# Designing an antibody Fv against a DUF3775 domain-containing protein

Target, from Rhodobacterales (residues cited without a prefix): MTELAIPPHALRRMIEQLRTLSVADTPSEDAGHDMRRGELQAEIEALDRDQQHELVALLWLGRGDFTDDEWEDAVALARERHVGPCFDYVMSHPMAADELAAGLEEIGHDDVLSDVSR

Starting Fv (heavy chain H: and light chain L:, each numbered sequentially): VH: EVQLVESGGGLVQPGGSLRLSCAASGFEFEKNYMNWVRQAPGKGLEWVSYITKRTGFTYYADSVKGRFTISRDNAKNSLYLQMNSLRAEDTAVYYCARDNYLSNKGRTTKTIDYWGQGTLVTVSS VL: DIVMTQSPLSLPVTPGEPASISCRSSQSFLDIAGRKRIDWYLQKPGQSPQLLIYLASIRASGVPDRFSGSGSGTDFTLKISRVEAEDVGVYYCMQSFSWYTFGQGTRLEIK

The predicted pose of the binder on its target:
């Protein structure tokens, strides 16, 4: 089983936050939407560099760009090519919540997902 | 030999429900994500939904979200699509499709690599 | 949402001649991981779709080498160097960066 530097509770929370933002997808959102977006940004920005590279690698596994035995290659590529704020990259993925969840399944961390809303 | 055999199609009135099944054989079903893709008569292909392998997380096209439910039973090598609140625009052949890893020269992708024969759903009053 | 636009929609071809099918996406795909997630499918008359090309340019198992795929950015092309009668059917491109979106299809026919 691959060991993650990102704490499981942070991953569950980020996935839930991403799904909540996806459900409220109208641009005429109130201050509540702006606050929830800012909370997710703060959560991702609190991750250290290694944790942010893991987050990007999880997205890529969920997309199907890497298999579970290519995890270290995905993390290394995220380190090499990751530019700009990690939050902006995550939000550029309209399926980010689903991709993170799928990535966790690919590396055998299904237990992180036990409480996540589908 | 890989086989995907869909069943459960038929004629149904608008607002009705129908459940499609797909029997899989010739591969390790529990190791693959699975999809439903539909094709309205004389029209092109439209992806409908897919389901992950172990956790069973589900994803839907906006056109069917809230009305359709994909599910799987790995012990029975079976994929299902529960279709509720059916509309005329849901009339189509529904294909069961396997999502599989393909690699060439160190480059990997996961994509639909095998399709069943399809089952026809007609929504008409 | 990503729209995939194919041209031409109808392609009559004389046997033995080349054919070319264009697929254009409404947005450029972000490919930091180095994957051009554009696939091509062939649906022969009365049959289910079959995978032809994946990652824009790689032939699926059993696909003859007269088929080739290329492209980058928003523009992708499927080429058949010498069309044969068995190549008749509808060709679809598909993007898999964000959900799955198919082009509208190109019907290839022998004239």
């Amino acid at each position: 089983m691959t060991e993650l530097a990102i704490p499981p509770h942070a991953l569950r929370r980020m996935i839930e936050q991403l799904r909540t933002l996806s459900v409220a997808d109208t641009p005429s959102e109130d201050a509540g939407h702006d606050m929830r977006r800012g909370e997710l940004q703060a959560e991702i920005e609190a991750l250290d560099r290694d944790q942010q590279h893991e987050l990007v690698a999880l997205l890529w596994l969920g997309r199907g760009d890497f298999t579970d035995d290519e995890w270290e290659d995905a993390v290394a590529l995220a380190r090499e090519r990751h530019v700009g704020p990690c939050f902006d990259y995550v939000m550029s993925h309209p399926m980010a919540a689903d991709e993170l969840a799928a990535g966790l399944e690919e590396i055998g961390h299904d237990d992180v997902l036990s409480d996540v809303s589908r | 030999e890989v086989q995907l055999v869909e069943s459960g199609g038929g004629l149904v009135q608008p607002g009705g429900s129908l459940r499609l099944s797909c029997a899989a054989s010739g591969f390790e079903f529990e190791k693959n994500y699975m999809n439903w893709v539909r094709q309205a008569p004389g029209k092109g292909l439209e992806w409908v939904s897919y389901i992950t392998k172990r956790t069973g997380f589900t994803y839907y096209a906006d056109s069917v979200k809230g009305r359709f439910t994909i599910s799987r039973d790995n012990a029975k090598n079976s994929l299902y699509l529960q279709m509720n609140s059916l509309r005329a625009e849901d009339t189509a052949v529904y294909y069961c499709a396997r999502d599989n890893y393909l690699s060439n020269k160190g480059r990997t992708t996961k994509t639909i690599d095998y399709w069943g024969q399809g089952t026809l759903v007609t929504v008409s009053s | 949402d990503i729209v995939m636009t194919q041209s031409p929609l109808s392609l009559p071809v004389t046997p033995g001649e080349p054919a070319s099918i264009s697929c254009r996406s409404s947005q450029s795909f972000l490919d930091i991981a180095g994957r051009k997630r554009i696939d091509w499918y062939l649906q022969k008359p009365g049959q289910s779709p079959q995978l032809l090309i994946y990652l824009a340019s790689i032939r699926a198992s059993g696909v003859p080498d007269r088929f080739s795929g290329s492209g980058s950015g928003t523009d992708f092309t499927l080429k058949i160097s010498r069309v044969e009668a068995e190549d008749v059917g509808v060709y679809y491109c598909m993007q898999s960066f964000s959900w799955y979106t198919f082009g509208q299809g190109t019907r290839l026919e022998i004239k």

All structures and binding effects here are computed rather than measured.

## Variant 1

Q: Would a variant with H:R54H, H:T55R, H:T109N and L:W99L be preferred over the starting design?

A: No, the start is predicted to bind far better. In CDR-H2, H:Arg54 and H:Thr55 normally hydrogen-bond to Glu105, and the arginine pairs with Asp110. Disturbing this acidic patch may be costly, but the variant cannot be placed reliably, so its contacts offer no explanation.

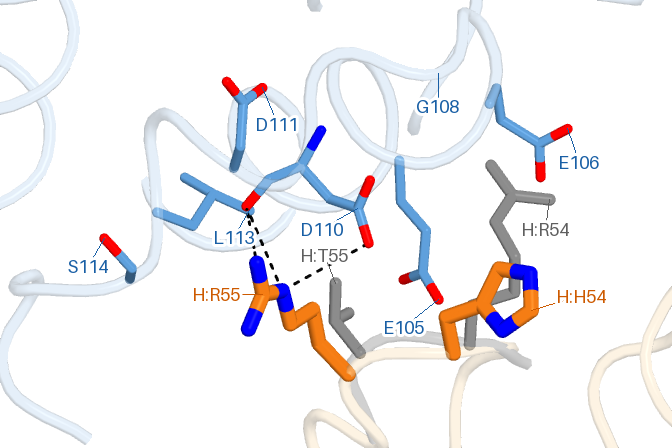
H:T55R and H:R54H near Glu105 and Asp110, with old side chains gray, new ones orange and target residues blue. Dashes in these pictures mark polar contacts in a single prediction; some don't hold up in repeat predictions, and the text doesn't count them.

## Variant 2

Q: With H:K110R, L:A33P and L:W99A, would the binder hold the target more firmly?

A: Yes, more firmly in the prediction, and this becomes the incumbent. In CDR-H3, H:Arg110 keeps lysine's contacts with Gly64 and adds a hydrogen bond to the Gly62 backbone, plausibly through its longer reach. L:Pro33 rests against Arg81, whereas alanine met Trp60. L:Ala99 retains Met95 and gains a backbone hydrogen bond to Glu99. No single change can take the credit.

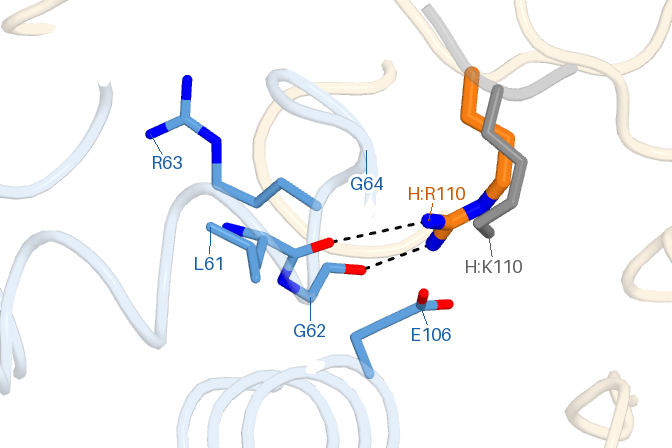
H:K110R beside Gly62, Arg63 and Gly64.

## Variant 3

Q: Would H:R54F, H:F57P and L:D31E help or hurt?

A: Hurt, and badly, by prediction. The variant's placement is uncertain. Phenylalanine cannot reproduce the salt bridge from H:Arg54 to Asp110, proline removes the ring lying against Leu113, and glutamate lengthens the CDR-L1 side chain that pairs with Arg63. Any of these could matter.

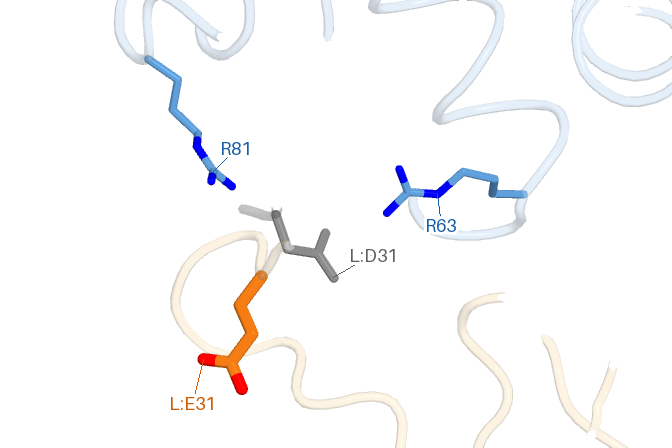
L:D31E with Arg63 and Arg81.

## Variant 4

Q: Would H:T109Q, L:P33G and L:S98T be preferred over the incumbent?

A: No, the modelled binding is weaker. L:Gly33 only grazes Arg81, which proline lay against, and may loosen its loop. In CDR-L3, L:Thr98 touches Met95 but loses serine's hydrogen bonds to the Met95 backbone and Glu99. H:Gln109, like threonine, just brushes Gly64.

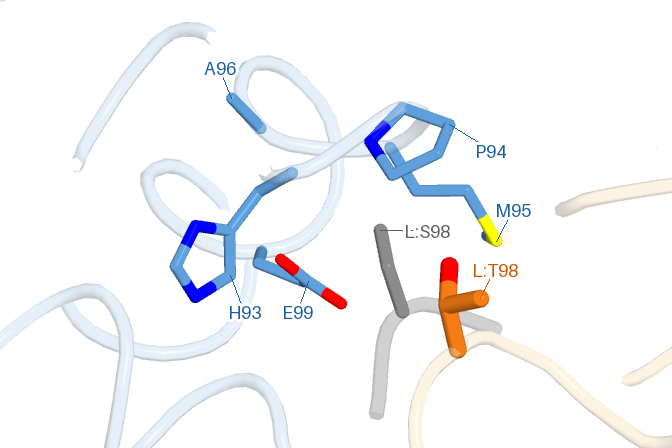
L:S98T near His93, Met95 and Glu99.

## Variant 5

Q: Would H:K53G, H:T109I, L:D31E and L:S98D give a firmer hold?

A: No, a much weaker one is expected. No dependable binding position emerges, so explanations are tentative. Glycine removes the salt bridge from H:Lys53 to Glu106, L:Asp98 could put negative charge beside Glu99, and the partner of Arg63 is again lengthened.

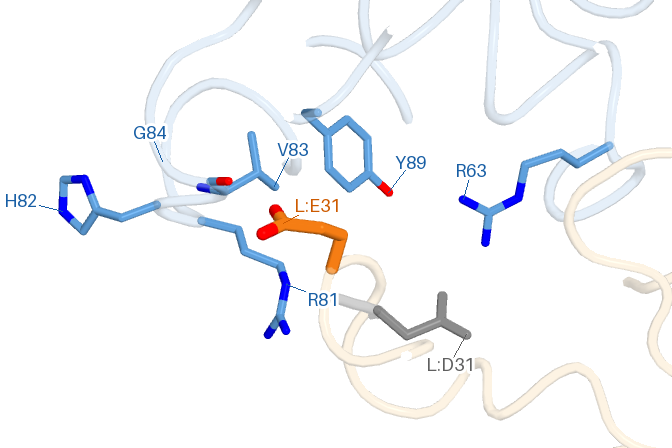
L:D31E near Arg63, Arg81 and Tyr89, with the variant overlaid on the earlier design's pose.

## Variant 6

Q: Would H:G56Y, H:T109V, L:F97L and L:S98V help or hurt the interaction?

A: Help, the prediction says, making this the new incumbent. L:Val98 trades serine's hydrogen bonds for nonpolar contact with Pro94 and Met95, so those bonds appear dispensable. L:Leu97 stays against Arg63 but gives up His93 and a backbone hydrogen bond. H:Tyr56 and H:Val109 only skim the target, while H:Tyr50 newly meets Met95. Better coverage of this hydrophobic spot may contribute.

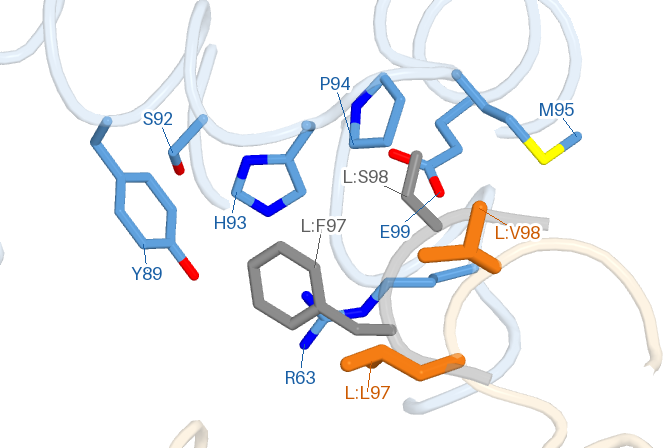
L:S98V and L:F97L beside Arg63, Pro94 and Met95.

## Variant 7

Q: Would the variant carrying H:Y33A, H:R54H, H:F57G and H:Y101F be preferred?

A: No, the incumbent is predicted to bind much better. In CDR-H1, H:Ala33 loses tyrosine's contacts with Ala102 and Glu106. H:Gly57 abandons Ala101, Leu113, Val116 and Arg118. H:His54 forms a hydrogen bond to Asp110 in place of a salt bridge, and H:Phe101 lacks the hydroxyl that bonded to Glu106. Lost aromatic surface and lost charge probably both count.

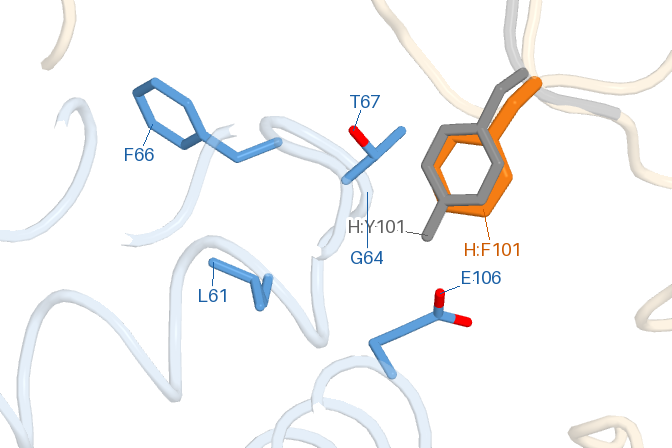
H:Y101F among Gly64, Phe66, Thr67 and Glu106.

## Variant 8

Q: Would the binder hold on more firmly with H:Y56T and H:R110S?

A: No, far less firmly in the model, which cannot settle on a position for it. H:Tyr56 was marginal, whereas H:Arg110 bonded to the Gly62 and Gly64 backbones and paired with Glu106. Short, uncharged serine is therefore the likelier cause.

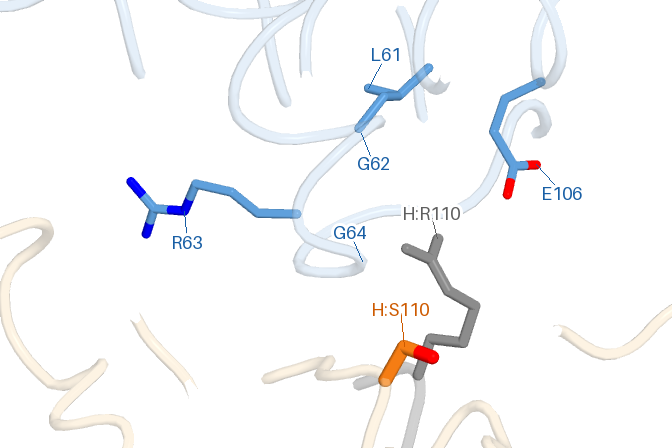
H:R110S near Gly62, Gly64 and Glu106.

## Variant 9

Q: Would L:I32V and L:R35Y help or hurt?

A: The computation says they hurt. In CDR-L1, the smaller L:Val32 keeps Trp60 but loses Phe66 and Leu77, instead touching Arg81 and bonding to Arg63 through its backbone. L:Tyr35 still lies against Asp65, without arginine's hydrogen bond to that residue's backbone. Both less hydrophobic bulk and less positive charge could weaken the fit.

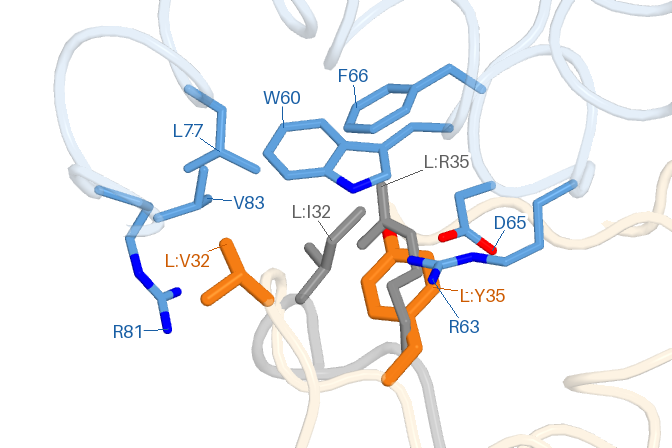
L:I32V and L:R35Y near Trp60, Asp65, Phe66 and Leu77.

## Variant 10

Q: Would H:K53M with H:T58Y be preferred over the incumbent?

A: No, predicted binding declines. H:Met53 preserves the backbone hydrogen bond to Glu105 and touches Glu106, but cannot form lysine's salt bridge. H:Tyr58 finds no lasting contact, where threonine brushed Asp98. The missing charge is a plausible reason.

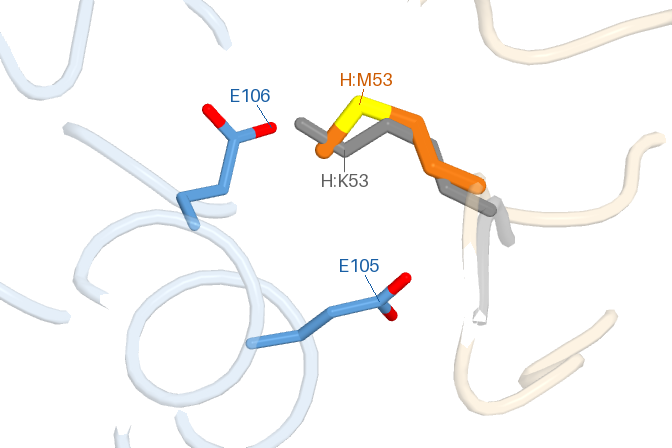
H:K53M beside Glu105 and Glu106.

## Variant 11

Q: Would H:R54K, L:D31S and L:I32E tighten the hold?

A: No, the computed hold is much looser. H:Lys54 keeps the Asp110 salt bridge but not arginine's hydrogen bond to the Glu105 backbone. L:Ser31 bonds to Asp65 instead of pairing with Arg63. L:Glu32 gains hydrogen bonds to Tyr89 and Arg81, yet leaves Phe66 and Leu77 and sets a charge against Trp60, probably a poor trade.

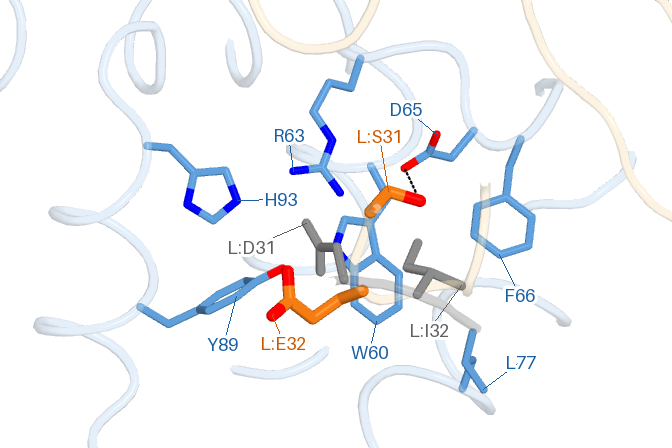
L:I32E and L:D31S near Trp60, Arg63, Asp65 and Tyr89.

## Variant 12

Q: Would H:Y33W and H:T108S help or hurt the interaction?

A: They are predicted to help, and the variant takes over as incumbent. H:Trp33 keeps a ring against Ala102, though tyrosine's hydrogen bond to Glu106 goes. H:Ser108 retains its hydrogen bond to Glu70 and adds one through its backbone. Elsewhere, L:Asp31 gains contacts with Arg81 and Tyr89, while H:Arg110 loses its Glu106 salt bridge. The broader ring or the closer tie to Glu70 could be responsible.

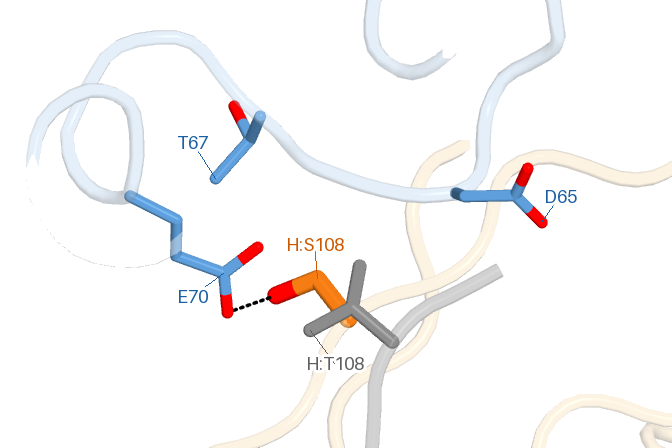
H:T108S near Asp65, Thr67 and Glu70.

## Variant 13

Q: Would a variant with H:R54K, H:Y59E and L:S96G be preferred?

A: No, the incumbent is expected to bind far better. H:Lys54 again misses arginine's hydrogen bond to the Glu105 backbone. H:Glu59 still meets Met95 but brings negative charge near Asp98, where tyrosine lay, suggesting repulsion. L:Gly96, like serine, scarcely reaches Arg63.

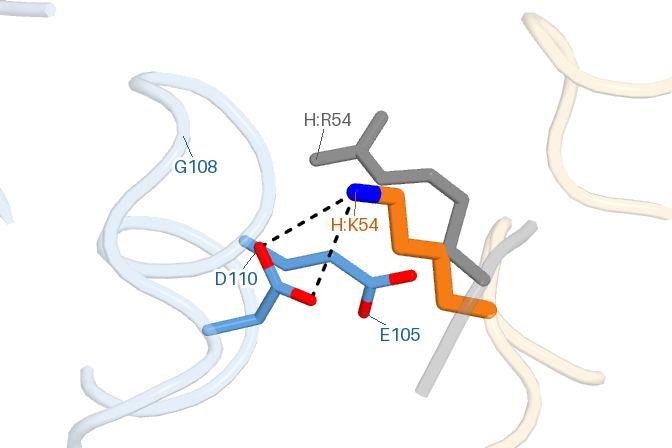
H:R54K beside Glu105, Gly108 and Asp110.

## Variant 14

Q: Would H:Y56D, H:V109M and L:D31E make the binder hold more firmly?

A: No, much less firmly by prediction. L:Asp31 paired with Arg63 and hydrogen-bonded to Arg81 and Tyr89, but L:Glu31 sustains none of this, suggesting that length matters as well as charge. H:Asp56 loses tyrosine's faint contacts and adds negative charge to a loop facing acidic residues. H:Met109 remains peripheral.

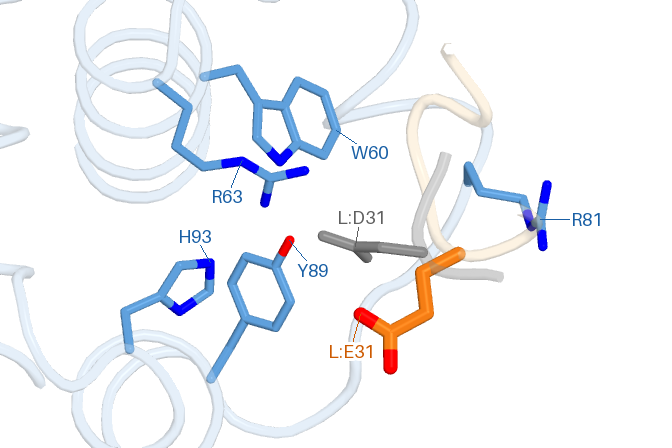
L:D31E near Arg63, Arg81 and Tyr89.

## What the target wants

The best design is variant 12, predicted to bind far better than the start, with a confidently modelled interface. It carries H:Y33W, H:G56Y, H:T108S, H:T109V, H:K110R, L:A33P, L:F97L, L:S98V and L:W99A.

Final sequence: VH: EVQLVESGGGLVQPGGSLRLSCAASGFEFEKNWMNWVRQAPGKGLEWVSYITKRTYFTYYADSVKGRFTISRDNAKNSLYLQMNSLRAEDTAVYYCARDNYLSNKGRSVRTIDYWGQGTLVTVSS VL: DIVMTQSPLSLPVTPGEPASISCRSSQSFLDIPGRKRIDWYLQKPGQSPQLLIYLASIRASGVPDRFSGSGSGTDFTLKISRVEAEDVGVYYCMQSLVAYTFGQGTRLEIK

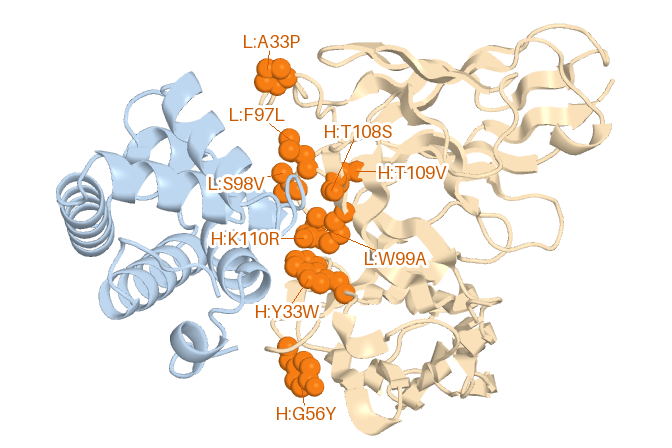
The final complex, with the target pale blue, the binder pale orange and side chains that differ from the start as orange spheres.

Because changes always came in groups, each preference is an inference. The predictions favor positive and hydrogen-bonding side chains facing Glu105, Glu106 and Asp110, namely H:Lys53, H:Arg54 and H:Thr55. Along the Gly62 to Glu70 stretch they favor H:Arg110, L:Arg35, L:Arg37 and a small hydroxyl at H:Ser108, with the short, acidic L:Asp31 opposite Arg63.

They also favor aromatic rings at H:Trp33, H:Phe57, H:Tyr59 and H:Tyr101, and nonpolar side chains at L:Ile32 against Trp60, L:Pro33 against Arg81, and L:Val98 and L:Ala99 against Met95.

Avoid stripping those rings or placing acids beside Trp60, Asp98 or Glu99. Above all, the predictions favor keeping H:Arg54 and L:Asp31: every variant that replaces either, even with a residue of the same charge, fares far worse.